# Nanobody design against a bacterial MpsC domain

An arginine, long and positively charged, sits beside a hydrophobic patch on the helices of our target, a bacterial Na+-translocating membrane potential-generating system MpsC domain-containing protein. The binder is a nanobody that meets this surface with its three loops, CDR1, CDR2 and CDR3. All structures and binding effects here are computed, so experiments might tell a different story.

Target sequence: MKNSIPRGEAEHQISQAIIRFEQEYMGRGPEEVRTVIFDDIIFVRLKGVLTPAEKQLANTEDNQKGRSLIKQVRQELLEKARPLLERIIIDITGCEIVSLHTDISIATGERVIIFTLVRALKFNA

Starting nanobody: QLQLVESGGGLVQAGGSMRLSCAASRNIFFITMGWHRQAPGKQRELVAKIFISRTDYADSVKGRFTISRDNTKNTVYLQMNSLKVEDTAVYYCAAYDIMFGLDYWGQGTQVTVSS

Co-folded model of the target and the binder:
């Protein structure tokens, strides 16, 4: 009988993979990534995801246009990356994905990614 | 652009072992890497593939071949044990970039298993 990895190890592996994804494809690693797994949901929060240029654009006096543009660009990039991100989760958890949801807060430089799974994950220890 | 260079092929007696290497020109951590082979008169077939930690093998090589990778060297290996004459083929390294839908191929290396 093959045992599952511990929940904390799975959460750590997902965080490390997301950090590496950000470095390879977004050009800059986030300052912090935290992953929480519960039932059939994987929640990932990233901090410090904006580039220096994006921070400047987001922090101008008339920042609504700048923040909207950044959010639009980031949404398009995530849609391009969706197959890869889902494949990473499947590789680590062995579980197929039902959906991926994400949003970014330009004001705080935070991103949330939520994966929903076809079944709840079971962990030993 | 991703370039792949195979090495390690040659002549080996049946029952022997051989290791193939495939050096990539850039980072392959999020790339599905694979080995394919083509025997004379046959279609190219998948032998093994690896993505991060997940490996898959053709039924004909399970238990005899092992795919692995070294991310620090951007290199993928195919360890071939208990070689059979029917393993004789040109072996190709392949890379599959799912994010961009792109495939890359090496030039191939000959493996000849003599009885």
């Amino acid at each position: 009988m093959k045992n599952s990895i511990p929940r904390g190890e799975a959460e750590h592996q997902i965080s490390q993979a997301i950090i590496r994804f950000e470095q390879e494809y977004m050009g800059r690693g986030p300052e912090e990534v935290r992953t929480v797994i519960f039932d059939d949901i994987i929640f990932v929060r990233l901090k410090g995801v904006l580039t220096p240029a994006e921070k400047q654009l987001a922090n101008t006096e008339d920042n609504q246009k700048g923040r909207s543009l950044i959010k639009q660009v980031r949404q398009e990039l995530l849609e391009k990356a969706r197959p890869l991100l889902e494949r990473i989760i499947i590789d680590i958890t062995g579980c197929e994905i039902v959906s991926l949801h994400t949003d970014i807060s330009i004001a705080t430089g935070e991103r949330v990614i939520i994966f929903t799974l076809v079944r709840a994950l079971k962990f030993n220890a | 652009q991703l370039q792949l260079v195979e090495s390690g092929g040659g002549l080996v007696q049946a029952g022997g072992s051989m290791r193939l290497s495939c050096a990539a020109s850039r980072n392959i951590f999020f790339i599905t890497m694979g080995w394919h082979r083509q025997a004379p008169g046959k279609q190219r077939e998948l032998v093994a593939k690896i993505f991060i930690s997940r490996t898959d093998y053709a039924d004909s090589v399970k238990g005899r071949f092992t795919i692995s990778r070294d991310n620090t060297k951007n290199t993928v290996y195919l360890q071939m044990n208990s070689l059979k004459v029917e393993d004789t083929a040109v072996y190709y390294c392949a890379a599959y970039d799912i994010m961009f839908g792109l495939d890359y191929w090496g030039q191939g290396t000959q493996v000849t298993v003599s009885s």

Each mutant is made from, and compared with, the incumbent, meaning the best design so far.

1. Problem: In the binder's CDR2, F51 rests against target residues L84, R87, I88 and D91. What does F51L do? Solution: It is predicted to impair binding. No reliable pose emerges, but leucine may be too small to cover the same surface.

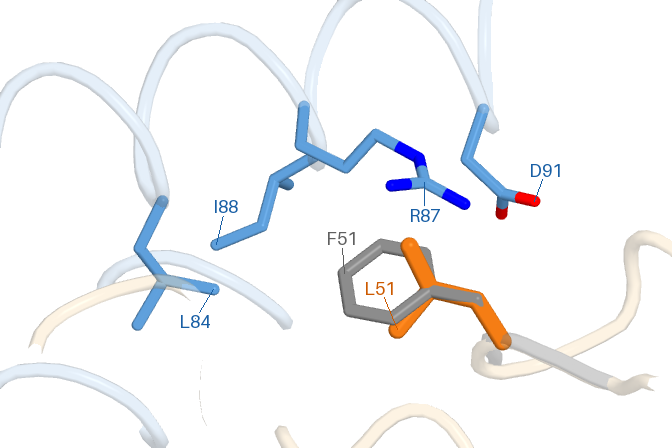
F51L laid onto the earlier pose, with the old side chain gray, the new one orange and target L84, R87, I88 and D91 blue. Each close-up shows one of several predicted models, with close polar atoms joined by dashes; the text follows the consensus of the predictions, so the two can differ.

2. Problem: S53 in CDR2 hydrogen-bonds to target D91. How does S53T compare? Solution: Predicted binding is about the same, and the incumbent stays. Threonine keeps the hydroxyl and the bond, while its extra methyl apparently adds little.

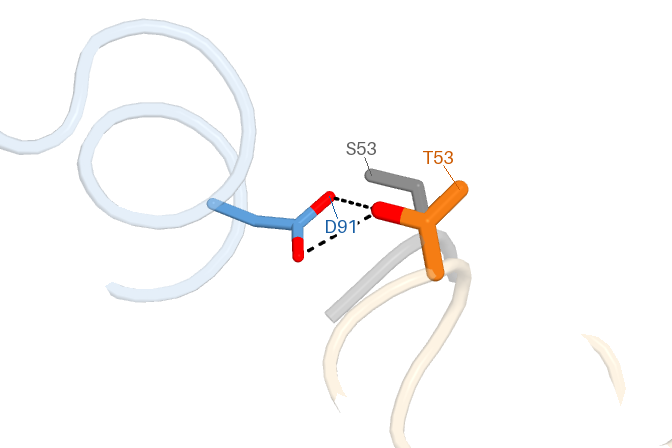
S53T beside target D91.

3. Problem: F30 in CDR1 nestles among target R20, F21, E24, Y25, L84 and I88. What follows from F30Q? Solution: The result is a predicted loss. The mutant cannot be placed with confidence, though a polar amide probably suits this largely hydrophobic pocket poorly.

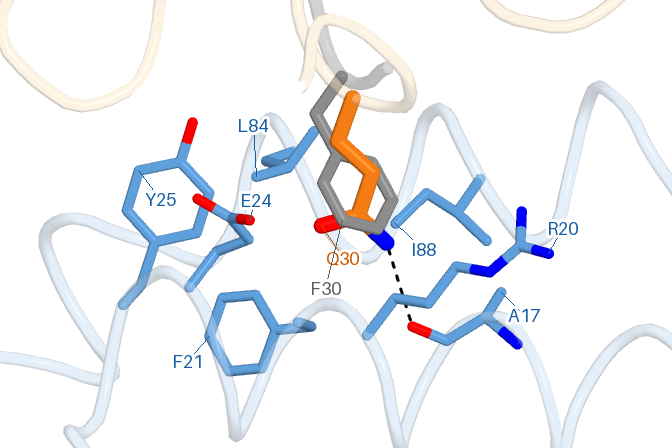
F30Q with target residues including F21, Y25, L84 and I88.

4. Problem: F30E puts a carboxylate in place of the ring that fills that pocket. What happens? Solution: Binding is predicted to diminish sharply. The pose is uncertain, but the cost of burying a charge, especially near target E24, is a plausible cause.

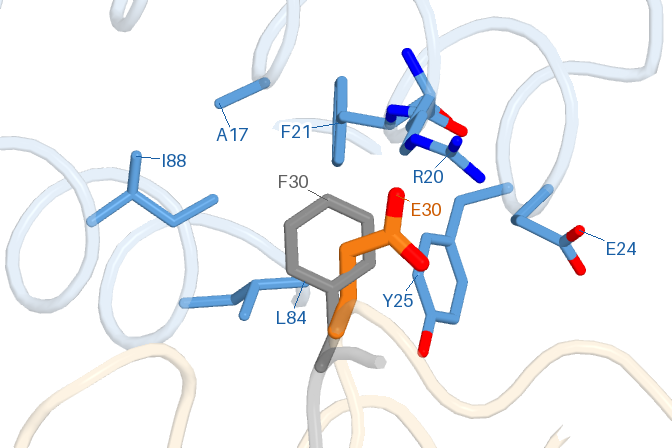
F30E with target residues including F21, E24, Y25 and L84.

5. Problem: F29 in CDR1 lies against target R20. How does F29A fare? Solution: This change is predicted to impair binding. There is no dependable structure to inspect, but a methyl group presumably cannot replace a ring's broad contact with arginine.

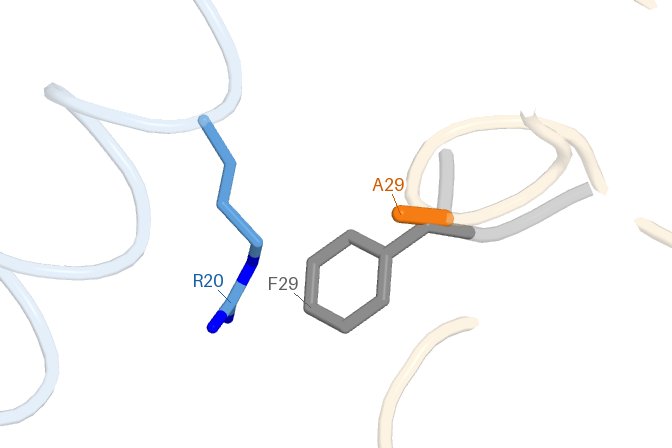
F29A beside target R20.

6. Problem: T32 in CDR1 only grazes target R87. What does T32E do? Solution: It is predicted to improve binding, and this mutant becomes the incumbent. E32 forms a salt bridge with R87, the likely source of the gain. Binder I98 also meets R87, while binder S53 and R54 add hydrogen bonds to target D91.

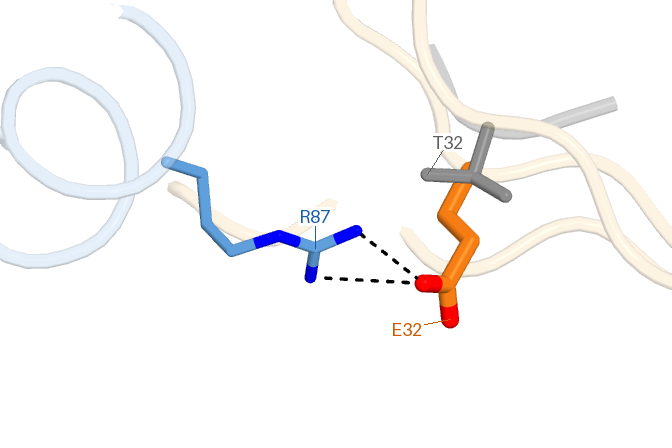
T32E beside target R87.

7. Problem: F29T swaps the ring lying on target R20 for a small polar side chain. What is the effect? Solution: Binding is predicted to diminish. T29 makes no lasting target contact, and other contacts shift, with binder F30 leaving target E24 and binder F51 leaving target I88. Like alanine, threonine seems too short to engage R20.

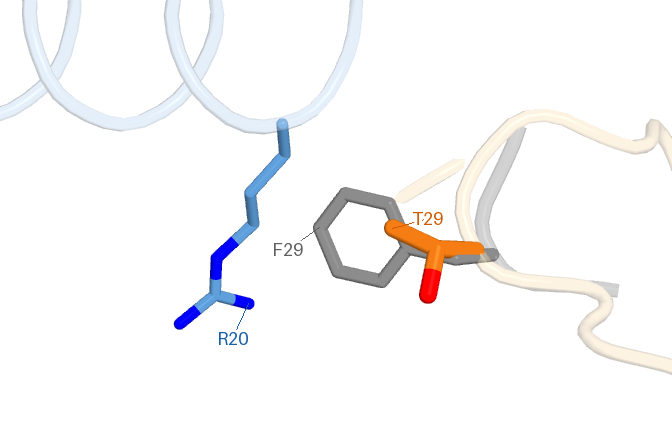
F29T beside target R20.

8. Problem: F100 in CDR3 just brushes target Y25. How does F100Y, which adds a hydroxyl, compare? Solution: A predicted gain makes it the new incumbent. Y100 settles against target K80, and binder F51 picks up contact with target D91. A ring with a polar tip may suit the lysine's surroundings better.

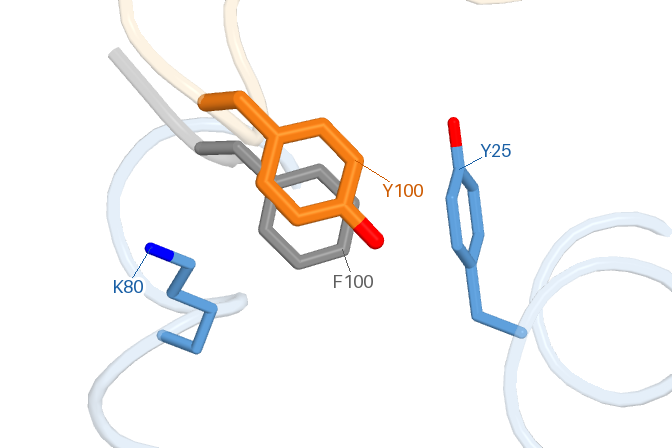
F100Y with target Y25 and K80.

9. Problem: Binder E32 pairs with target R87. What comes of E32P? Solution: The predicted loss is large, and no trustworthy pose is found. Proline cannot form the salt bridge, and its constrained backbone may also distort CDR1.

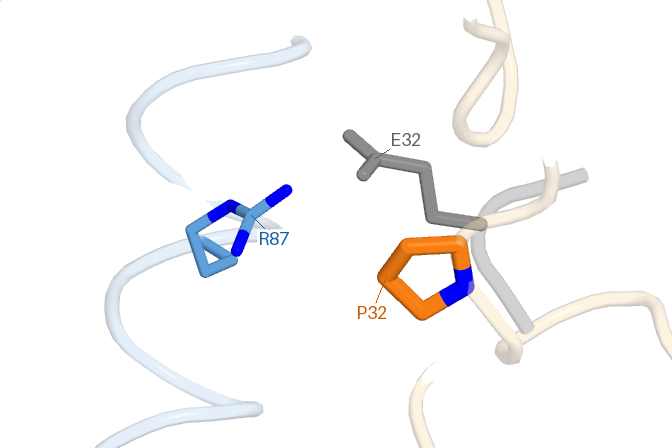
E32P beside target R87.

10. Problem: F30M replaces the ring between target F21, Y25, L84 and I88 with a flexible hydrophobic chain. How does it fare? Solution: It is predicted to impair binding. M30 keeps most of the pocket contacts, trading target E24 for A17. Elsewhere, binder M99 loses target L84 and binder Y100 reaches target Y25. A flexible chain probably fills the pocket less snugly than a flat ring.

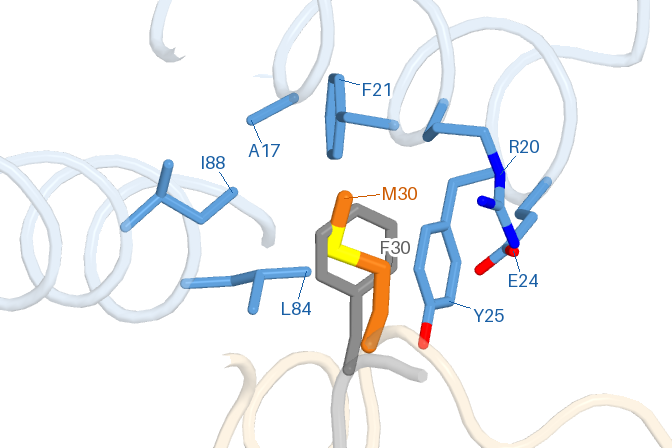
F30M with target residues including A17, F21, Y25 and L84.

11. Problem: Binder F51 spans target L84, R87, I88 and D91. What does F51K do? Solution: It is predicted to diminish binding greatly. K51 still touches D91 but gives up the hydrophobic contacts and brings a positive charge near R87, while binder S53 loses a hydrogen bond to D91. Repulsion likely compounds the lost packing.

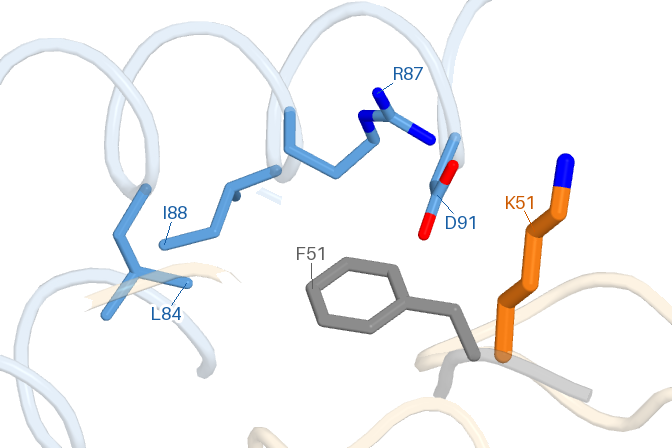
F51K with target L84, R87, I88 and D91.

12. Problem: E32T returns the binder's partner for target R87 to threonine, now with Y100 present. What happens? Solution: The reversal brings a predicted loss. T32 has no stable target contact, and binder I98 also lets go of R87. A new salt bridge from binder R54 to target D91 apparently cannot make up for the missing one.

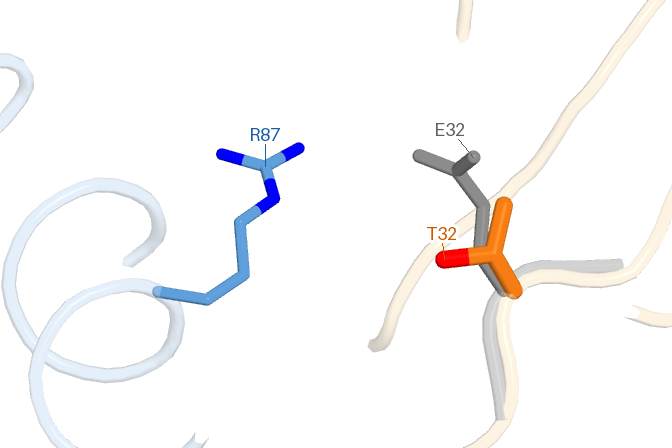
E32T beside target R87.

13. Problem: Binder F30 touches target R20, F21, E24, Y25, L84 and I88. How does the larger ring of F30W compare? Solution: It is predicted to impair binding. W30 keeps all those neighbors and adds a hydrogen bond to E24, so the contacts do not explain the result. The extra bulk may fit awkwardly.

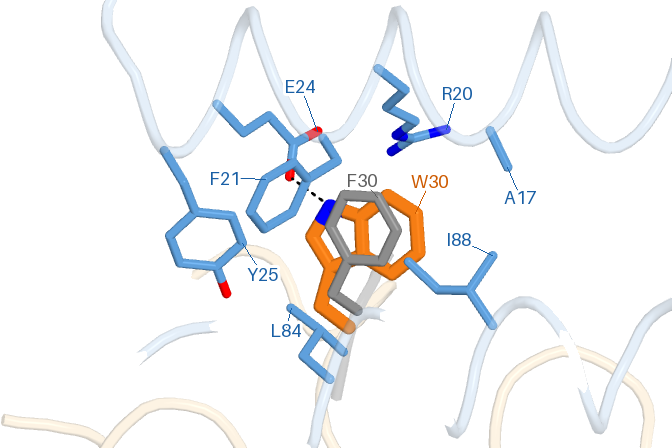
F30W with target residues including F21, E24, Y25 and I88.

14. Problem: D97 in CDR3 has no consistent contact with the target. What does lengthening it with D97E do? Solution: This change is predicted to boost binding and joins the incumbent. E97 only skims target Y25, but binder Y100 now rests against that tyrosine. The benefit may be indirect, through the way CDR3 sits.

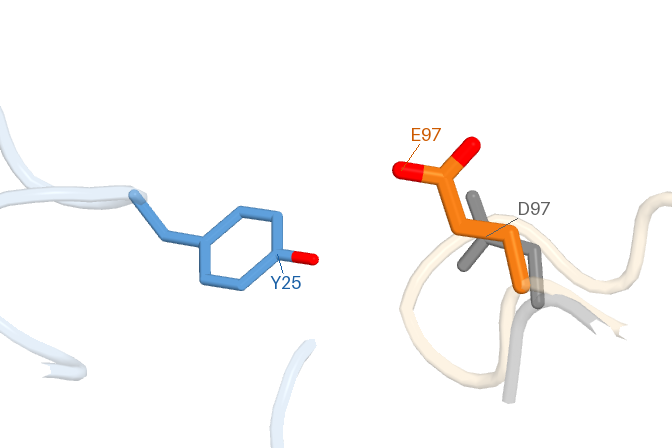
D97E beside target Y25.

15. Problem: In this incumbent, F30 contacts target R20, F21, Y25, L84 and I88. What does F30E do here? Solution: A large predicted loss follows again. The nanobody adopts a different pose, with E30 forming a salt bridge to target R45 and touching V112. The move suggests that the original pocket does not tolerate the charge.

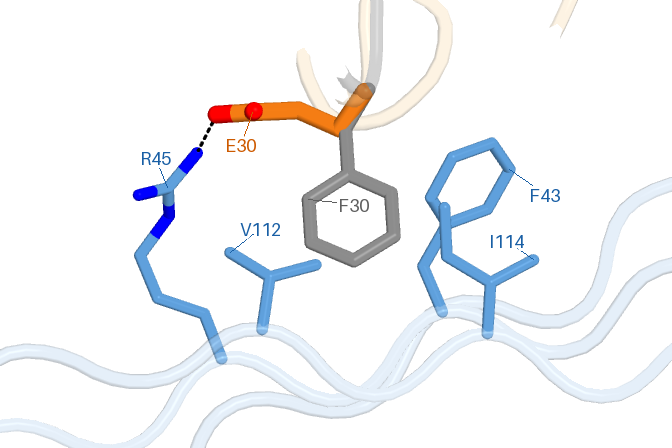
F30E, with the old binder laid onto the new pose, near target F43, R45, V112 and I114.

16. Problem: I98 in CDR3 leans on target P83, L84 and R87. How does I98M fare? Solution: Binding is predicted to diminish. M98 touches the same residues, and binder E97 gains a hydrogen bond to target Y25, so the contacts leave the loss unexplained. The stiffer, branched isoleucine may simply fit better.

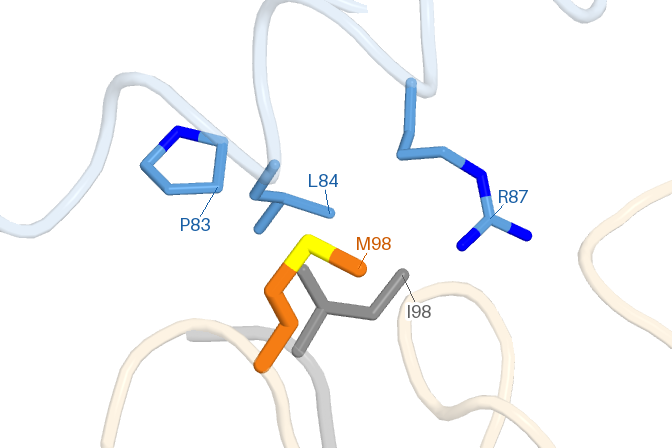
I98M with target P83, L84 and R87.

The best design overall carries T32E, D97E and F100Y. Together they are predicted to improve binding greatly over the start, although confidence in the modelled interface is moderate.

Final nanobody: QLQLVESGGGLVQAGGSMRLSCAASRNIFFIEMGWHRQAPGKQRELVAKIFISRTDYADSVKGRFTISRDNTKNTVYLQMNSLKVEDTAVYYCAAYEIMYGLDYWGQGTQVTVSS

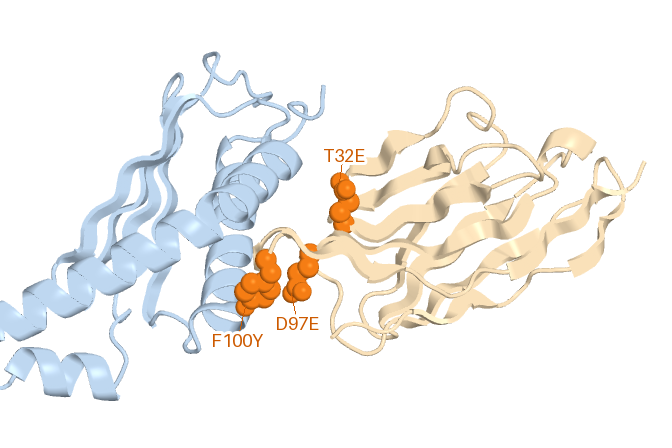
The final complex, with the target pale blue, the binder pale orange and the side chains changed by T32E, D97E and F100Y as orange spheres.

Against this target, the predictions favor a hydrophobic center with well-matched polar residues around it. Binder F30 fills the pocket around target F21, Y25, L84 and I88, and binder F51 covers the stretch from target L84 to D91. Phenylalanine outranks every alternative tried at both positions, as it does at binder position 29, which lies on target R20.

Around that center, they favor a glutamate at binder position 32 to pair with target R87, and a small hydroxyl side chain at 53 to join the CDR2 backbone in bonding to target D91. In CDR3, they prefer glutamate at 97, isoleucine at 98 and tyrosine at 100, which along with M99 face target Y25 and the helix bearing K80 and L84.

The changes to avoid most, by these predictions, are a negative charge at binder position 30, a positive charge at 51 and proline at 32. Short side chains at 29 also carry a predicted cost, and an extra hydrogen bond alone is no assurance of a better design.